# Substitutions in a nanobody against an Mrr domain protein

The target is a type IV restriction endonuclease Mrr domain-containing protein from the TACK group of archaea, and the sequence here may be a single domain of it. The binder is a 114-residue nanobody.

Target sequence: MEKGKELEDFIEKIAEEHGWRVEKRRKYGDRILDLVISKGGTVFIVQSKNTDQAMPSDVSQTRKDFEEYVRWLLEEKLGLSVVPILVSRSFSDGAKGRARGYGVLLYTVDELESLLAERARAREDD

Starting nanobody: QVQLQESGGGLVQAGGSLRLSCAASGSISSFSYTGWYRQAPGKQREFVAISNSEYAAYAGSVKGRFTISRDNAKNTVYLQMNSLEPEDTAVYYCNVKHGNTEYWGQGTQVTVSA

Folding the sequences together gives this model.
């Protein structure tokens, strides 16, 4: 089993169990986005790395995926709240620094699940 | 084509423990995930636990009491259920994803008496 597909399928299943829609490996412009997770007016652009530690280049890649999705969104004239997320077991200091500069959220798998569960309840209360 | 056989269900008193097993006809190392769901009479099937080679996730109602695990050599997935409550009474189903397809077992009954 390809490790990237294993992690993507796992995240997809967790998101669906919390009521989110998931698109996997869909092309936007010239980029293939790992996971686009949406519910209501909120969209998470999620790149997942099945490695011990995410590096600054992973953050940059996540930012580029987000920028391509936002470009598509603007062409479609859709008003959605889009949040880029990089998922890994851990993050180097360089990655943390770059994430602050790029506005990329850094989550472990457990933290992403908690976010999806919490945001699912908040959206239902709207 | 994956076939799944659950076992280990039964009657147990509240506070007790039970271990469910799910034997797979294929190599479980090739599955994207393995998991457990349950369905009580008159209710919809609900998520209990899911794992892959590295991560596990649990429904809030069972977290801290249930543990999912696997034995790749035996191609078997386990659900260790501790501190059982009457609300845990249900038919428990094993679930796996192989390729783009989900597979389900036939289910095993767990009954927790007060």
């Amino acid at each position: 089993m390809e490790k990237g597909k294993e992690l993507e399928d796992f995240i997809e299943k967790i998101a669906e169990e919390h009521g989110w829609r998931v698109e996997k490996r869909r092309k936007y412009g010239d980029r293939i986005l790992d996971l686009v997770i949406s519910k209501g007016g909120t969209v998470f652009i999620v790149q997942s790395k099945n490695t011990d530690q995410a590096m600054p280049s992973d953050v940059s890649q996540t930012r580029k995926d987000f920028e391509e999705y936002v470009r598509w969104l603007l062409e479609e004239k859709l008003g959605l709240s889009v949040v880029p997320i990089l998922v890994s077991r851990s993050f180097s200091d360089g990655a943390k620094g770059r994430a602050r500069g790029y506005g990329v959220l850094l989550y472990t798998v457990d933290e992403l699940e908690s976010l999806l569960a919490e945001r699912a309840r908040a959206r239902e209360d709207d | 084509q994956v076939q799944l056989q659950e076992s280990g269900g039964g009657l147990v008193q509240a506070g007790g423990s039970l271990r469910l097993s799910c034997a797979a006809s294929g190599s479980i190392s090739s599955f994207s995930y393995t998991g457990w769901y349950r369905q009580a009479p008159g209710k919809q099937r609900e998520f209990v636990a899911i794992s892959n080679s590295e991560y596990a996730a649990y429904a809030g109602s069972v977290k801290g009491r249930f543990t999912i695990s696997r034995d790749n050599a035996k191609n078997t997935v386990y659900l260790q259920m501790n501190s059982l409550e009457p609300e845990d009474t249900a038919v428990y189903y094993c679930n796996v994803k192989h390729g783009n397809t989900e597979y389900w077992g036939q289910g095993t009954q767990v009954t927790v008496s007060a």

Numbering is sequential along each chain, not by an antibody scheme. The site centres on the target's N-terminal helix, where nonpolar L7, F10 and I14 lie among charged E6, D9, E12, K13 and E17. Target R89, V109 and E113 are nearby.

All structures and outcomes here are computed, and none has been confirmed by experiment. Each round changes the template, the best design so far, and is compared with it.

## Round 1: S32K

Binder S32, in CDR1, lies against target D9 and hydrogen-bonds to it. The substitution is predicted to weaken binding greatly, so the starting design remains the template. Lysine might seem a natural partner for aspartate, but no reliable pose emerges, perhaps because a long side chain cannot fit where serine does.

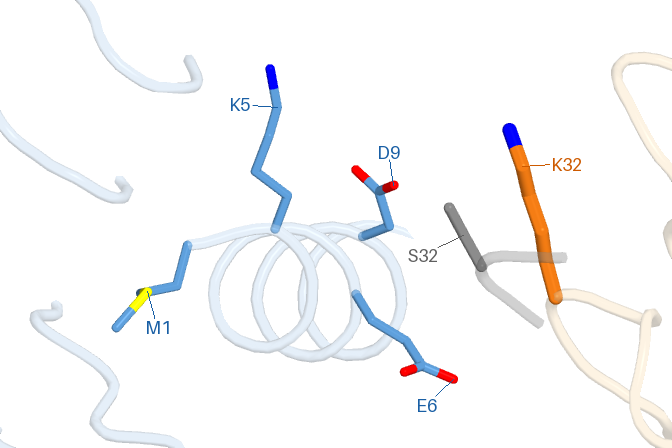
S32K near target K5, E6 and D9, with the old side chain gray, the new one orange and target residues blue. Each close-up shows one of several predicted models, with close polar atoms joined by dashes; only those that persist from model to model count as bonds in the text.

## Round 2: F31L+Y33P

In CDR1, F31 has no consistent contact with the target, while Y33 rests against target D9 and K13. The variant ranks far lower and is dropped. Its placement is uncertain. Proline removes the aromatic surface and constrains the backbone, a plausible cause, though F31L may contribute.

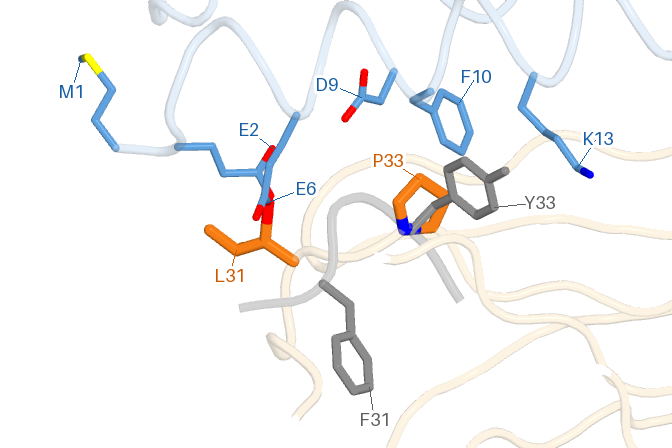
F31L+Y33P near target D9, F10 and K13.

## Round 3: I50H+S53Y

In CDR2, I50 touches target F10 and K13, and S53 hydrogen-bonds to target K3 and E6. This pair makes a much poorer predicted binder and is discarded. The model cannot dock it convincingly. Polar histidine may suit F10 badly, or tyrosine may be too long to reproduce serine's bonds.

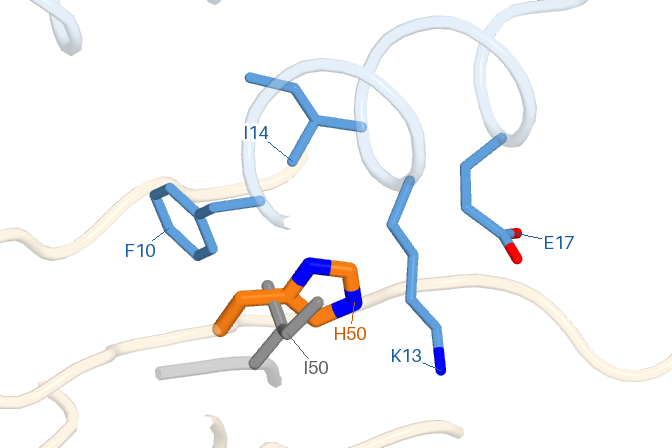
I50H near target F10, K13, I14 and E17.

## Round 4: N52R+S53A

CDR2 residue N52 sits against target E6 and F10, and its neighbour S53 bonds to E6 through both side chain and backbone. The variant is predicted to bind far worse, leaving the template unchanged. With no dependable pose, crowding by arginine and loss of the serine hydroxyl are both possible causes.

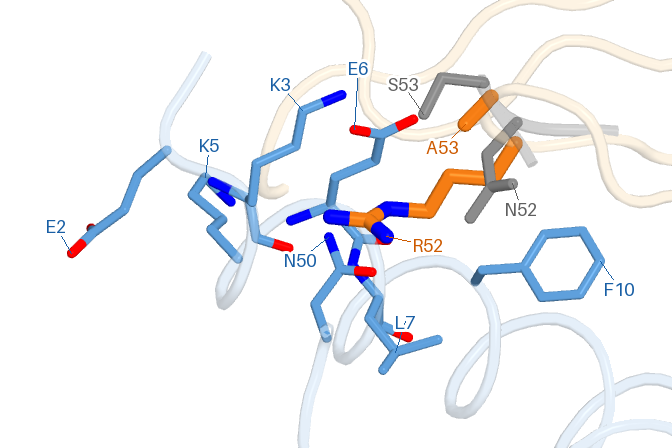
N52R+S53A, overlaid on the template's pose, near target K3, E6 and F10.

## Round 5: Y33S+K97N

Y33 covers target D9 and K13. K97, in CDR3, forms salt bridges with target D9 and E12, though it also lies near the like-charged target K24. The result is expected to be a much weaker binder and is set aside. It finds no clear pose, and the loss of the ring, the charge or both could be responsible.

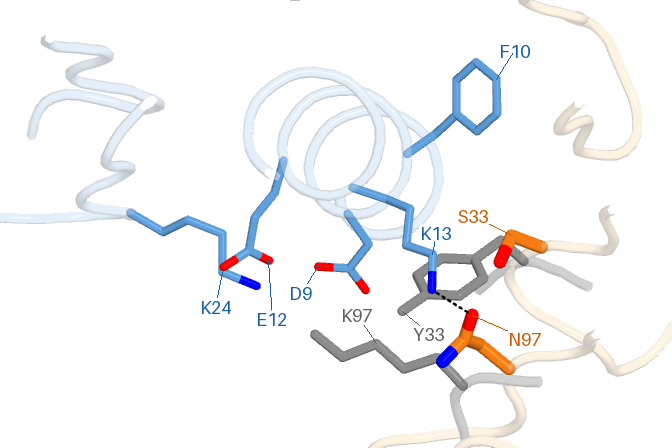
Y33S+K97N near target D9, E12, K13 and K24.

## Round 6: Y33R

Here only Y33, with its contacts to target D9 and K13, is replaced. The design ranks far lower and is not kept. No trustworthy complex forms in the model. Arginine could pair with D9, but it may be repelled by K13 and probably covers the helix less well than a ring.

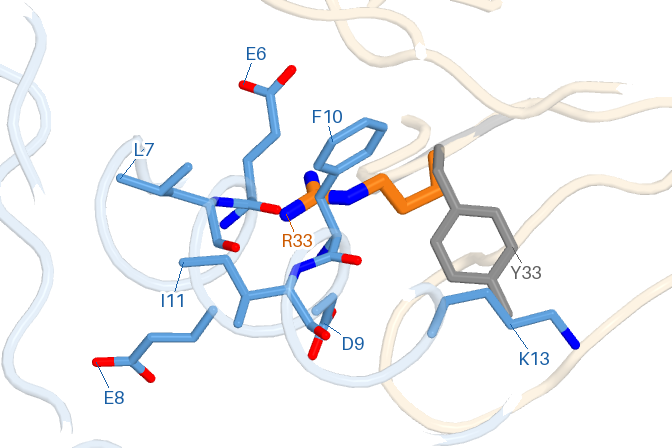
Y33R, overlaid on the template's pose, near target D9, F10 and K13.

## Round 7: F31Y+Y33R

The same replacement of Y33, beside target D9 and K13, now comes with a hydroxyl added to F31, which has no regular target partner. The pair is predicted to weaken binding, and the template stays. The drop is smaller than with Y33R alone, but the pose is again unreliable, so contacts cannot explain the difference.

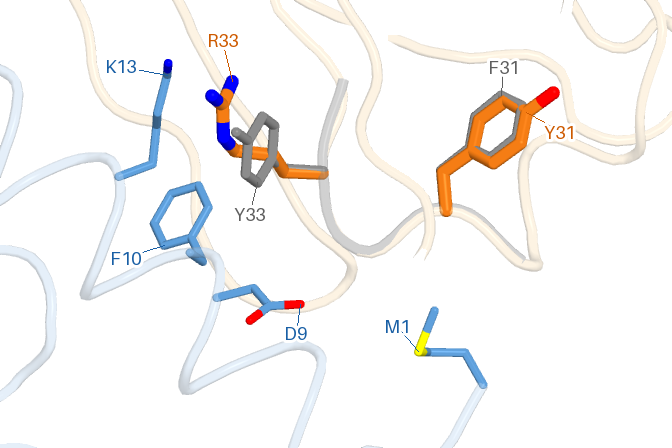
F31Y+Y33R, overlaid on the template's pose, near target M1, D9, F10 and K13.

## Round 8: A57H

A57, in CDR2, touches target I14. The variant ranks about level with the template and does not replace it. Histidine keeps the I14 contact and hydrogen-bonds to target E113. Binder G99 and N100 also gain hydrogen bonds to target K5, while binder Y55 loses touch with target L7. The gains may be offset by the cost of accommodating a ring.

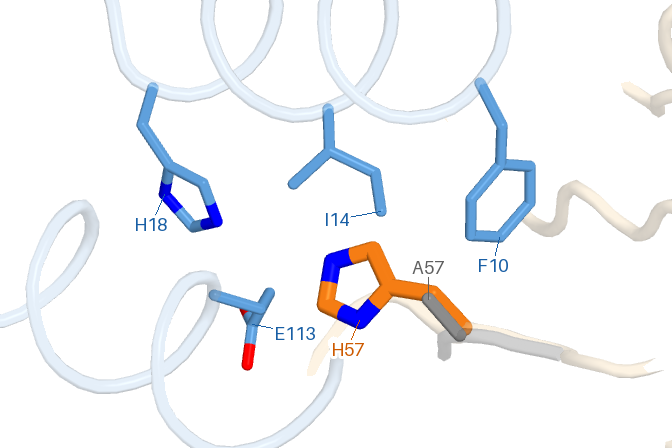
A57H near target F10, I14, H18 and E113.

## Round 9: Y33E

An acid replaces the tyrosine that lies across target D9 and K13. This is a far poorer predicted binder and is abandoned. Its pose is unresolved. Glutamate mirrors arginine's likely problem: it complements K13 but repels D9, and it too lacks an aromatic face.

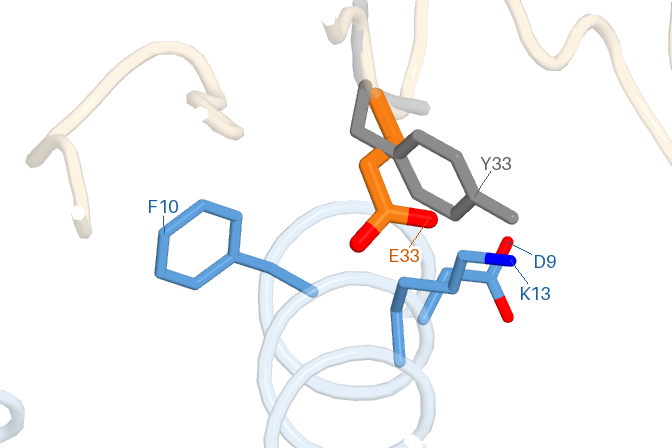
Y33E, overlaid on the template's pose, near target D9, F10 and K13.

## Round 10: A57T+N95R

A57 contacts target I14, and N95, in CDR3, only grazes target K13. The variant is predicted to bind worse and is not carried forward. It has no settled pose. Arginine may place an unwelcome positive charge near K13, or threonine's branch may fit poorly; this round cannot separate the two.

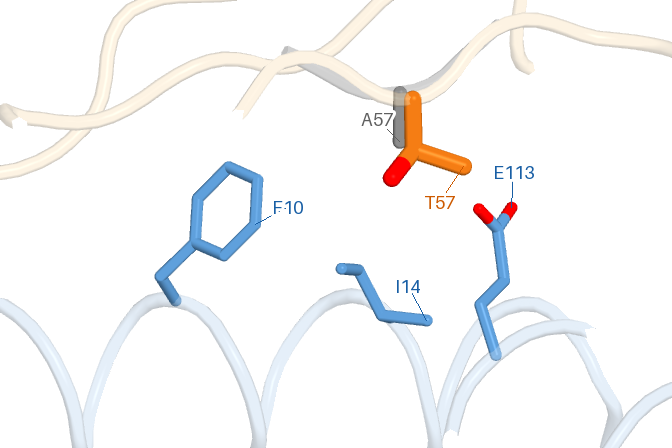
A57T, overlaid on the template's pose, near target F10, I14 and E113.

## Round 11: S29I

S29, in CDR1, makes no lasting contact with the target. Predicted binding is essentially unchanged, and the template is retained. Isoleucine does not engage the target either, which probably explains the indifference.

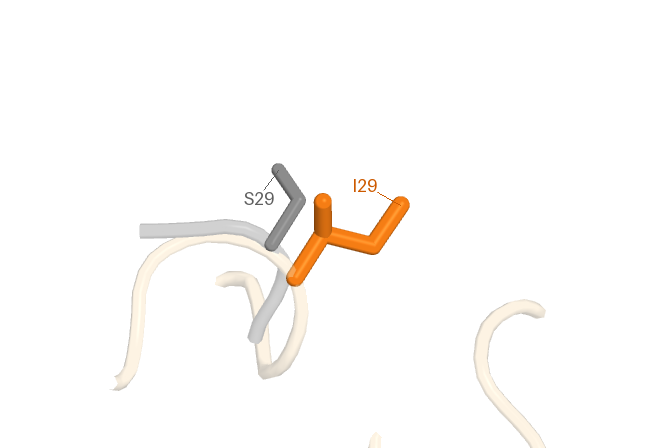
S29I, with no target residue close enough to be drawn.

## Round 12: I50E+S53I

These substitutions remove I50 from target F10 and K13, and the S53 hydroxyl from target K3 and E6. The design is expected to be a far weaker binder and is dropped. The model offers no firm placement. A charge beside F10 and a hydrocarbon beside E6 both look mismatched, although neither is tested alone.

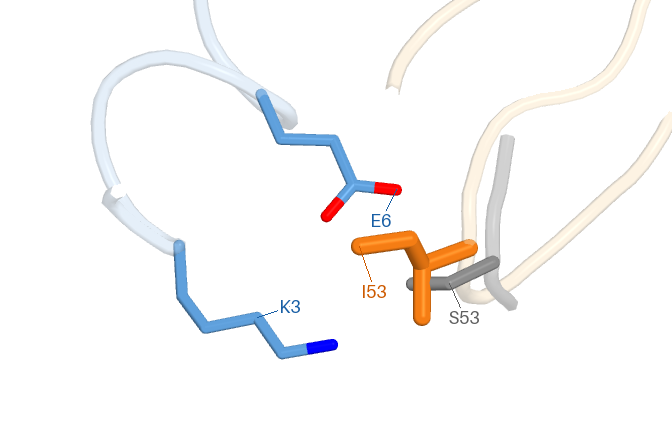
S53I, overlaid on the template's pose, near target K3 and E6.

## Round 13: Y33W+S51V

Y33 lies against target D9 and K13, while S51, in CDR2, just brushes target F10. The pair is predicted to strengthen binding and becomes the template.

W33 keeps the tyrosine's contacts and extends to F10, whereas V51 remains marginal. The backbone of binder G99 gains a hydrogen bond to target K5, and binder K97 no longer nestles against D9. A broader, uncharged ring plausibly suits this mixed surface, in keeping with the earlier losses at position 33, but S51V may share the credit.

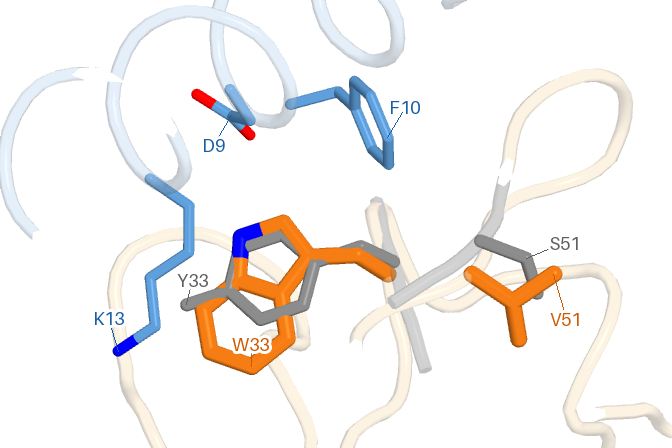
Y33W+S51V near target D9, F10 and K13.

## Round 14: E102Q

E102, in CDR3, forms a salt bridge with target K13. The variant ranks far lower, so the round 13 template stands. No credible pose is found. Glutamine has nearly the same shape as glutamate, which suggests that the negative charge matters, whether through this bridge or the wider charge balance.

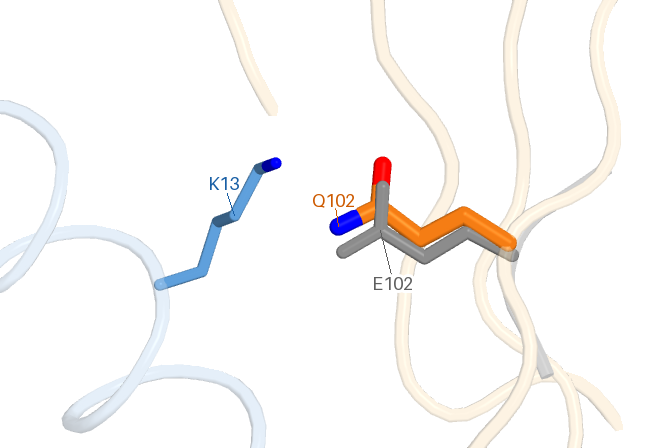
E102Q, overlaid on the template's pose, near target K13.

## Round 15: A57S

In the current template, A57 only skims target F10, I14 and E113. The serine variant is a better predicted binder and takes over as the template. Its hydroxyl hydrogen-bonds to E113. Histidine reaches the same partner without a net gain, so serine's advantage may be that it makes the bond with little added bulk.

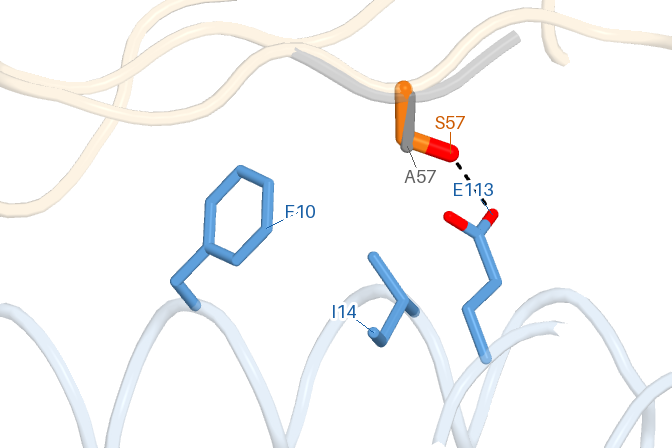
A57S near target F10, I14 and E113.

## Round 16: I50V

I50 rests against target F10 and K13. Shortening it by one carbon is predicted to strengthen binding, and the substitution is carried forward.

V50 keeps both contacts and, unlike the histidine and glutamate tried here, stays nonpolar. It may simply fit more easily. The contacts do not explain the gain, however: binder Y37 loses its close fit against target E17, and binder E102 loses its salt bridge to K13. That bridge may therefore not be the whole explanation for round 14.

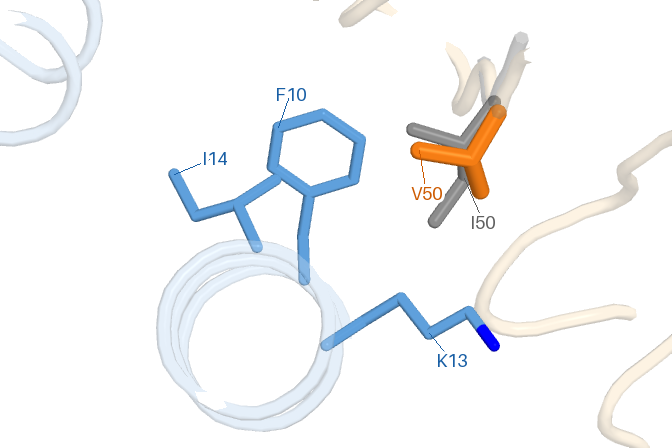
I50V near target F10, K13 and I14.

## Round 17: S57F

S57 donates a hydrogen bond to target E113. With phenylalanine, the design is predicted to bind much worse, and serine stays. The pose becomes uncertain. Unlike the tolerated histidine, this ring probably brings bulk with no bond to E113 in compensation.

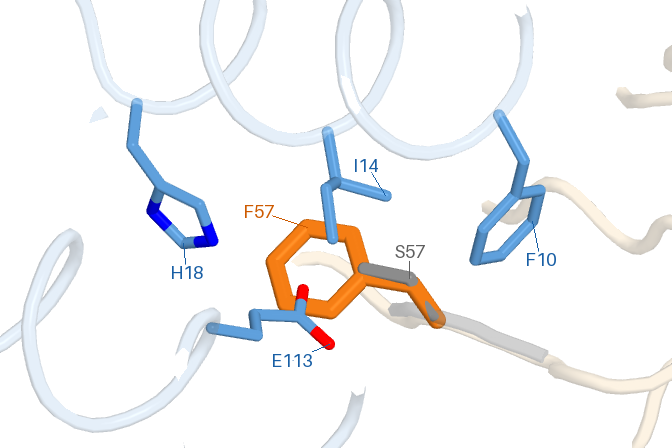
S57F, overlaid on the template's pose, near target F10, I14, H18 and E113.

## Round 18: S57I

The serine bonded to target E113 now gives way to a branched hydrocarbon. The variant is expected to be a much weaker binder and is discarded. It too lacks a convincing pose. Although target F10 and I14 are nearby, added nonpolar bulk seems to crowd the site and leave E113 without its partner.

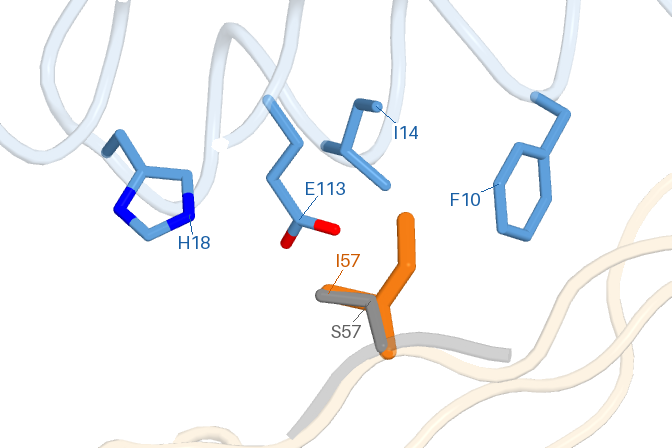
S57I, overlaid on the template's pose, near target F10, I14, H18 and E113.

## Round 19: Y58R

Y58, in CDR2, has no stable contact with the target. The variant ranks about the same, and the template is kept. Arginine finds no target partner either, which may be why so large a chemical change makes so little difference.

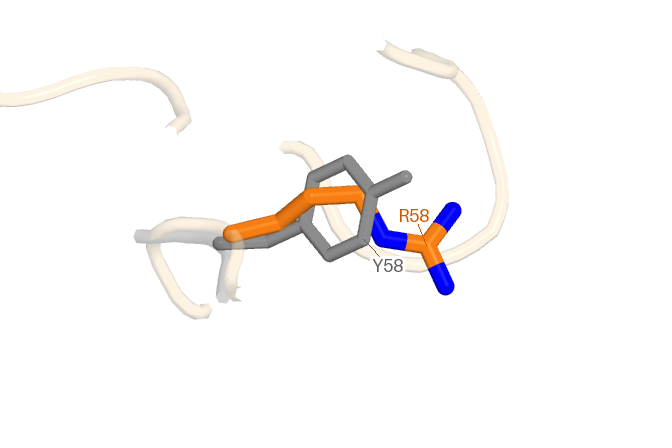
Y58R, with no target residue close enough to be drawn.

## The resulting design

The best design is the round 16 template, carrying Y33W+I50V+S51V+A57S. It ranks far higher than the start, and its predicted interface is moderately confident.

Final nanobody: QVQLQESGGGLVQAGGSLRLSCAASGSISSFSWTGWYRQAPGKQREFVAVVNSEYASYAGSVKGRFTISRDNAKNTVYLQMNSLEPEDTAVYYCNVKHGNTEYWGQGTQVTVSA

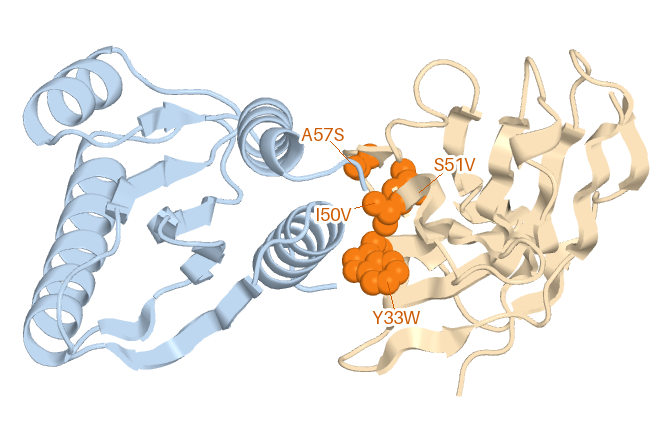
The final complex, with the target pale blue, the binder pale orange and side chains that differ from the start as orange spheres.

## What the target wants from a binder

The predictions favor uncharged cover over target D9, F10 and K13: a broad aromatic at binder position 33, with tryptophan selected alongside V51, and a compact nonpolar residue such as valine at 50.

Around this centre they favor small hydrogen-bonding residues, with serine at 32 for target D9, at 53 for E6 and at 57 for E113. Binder N52 against target E6 and F10, and K97 paired with target E12, are worth keeping, although the evidence for these and for S53 comes only from double substitutions. Glutamate is preferred to glutamine at binder position 102, even though its salt bridge does not persist.

Other contacts support the final model but are untested. Binder Y37 bonds to target K13 and E17, F47 touches E17, E54 pairs with R89, Y55 covers F10 and V109, and the G99 backbone bonds to K5.

The predictions argue against a charge or loss of the ring at binder position 33, lysine at 32 and bulky nonpolar residues at 57. The substitutions tried at 29 and 58, which do not engage the target, offer no predicted gain.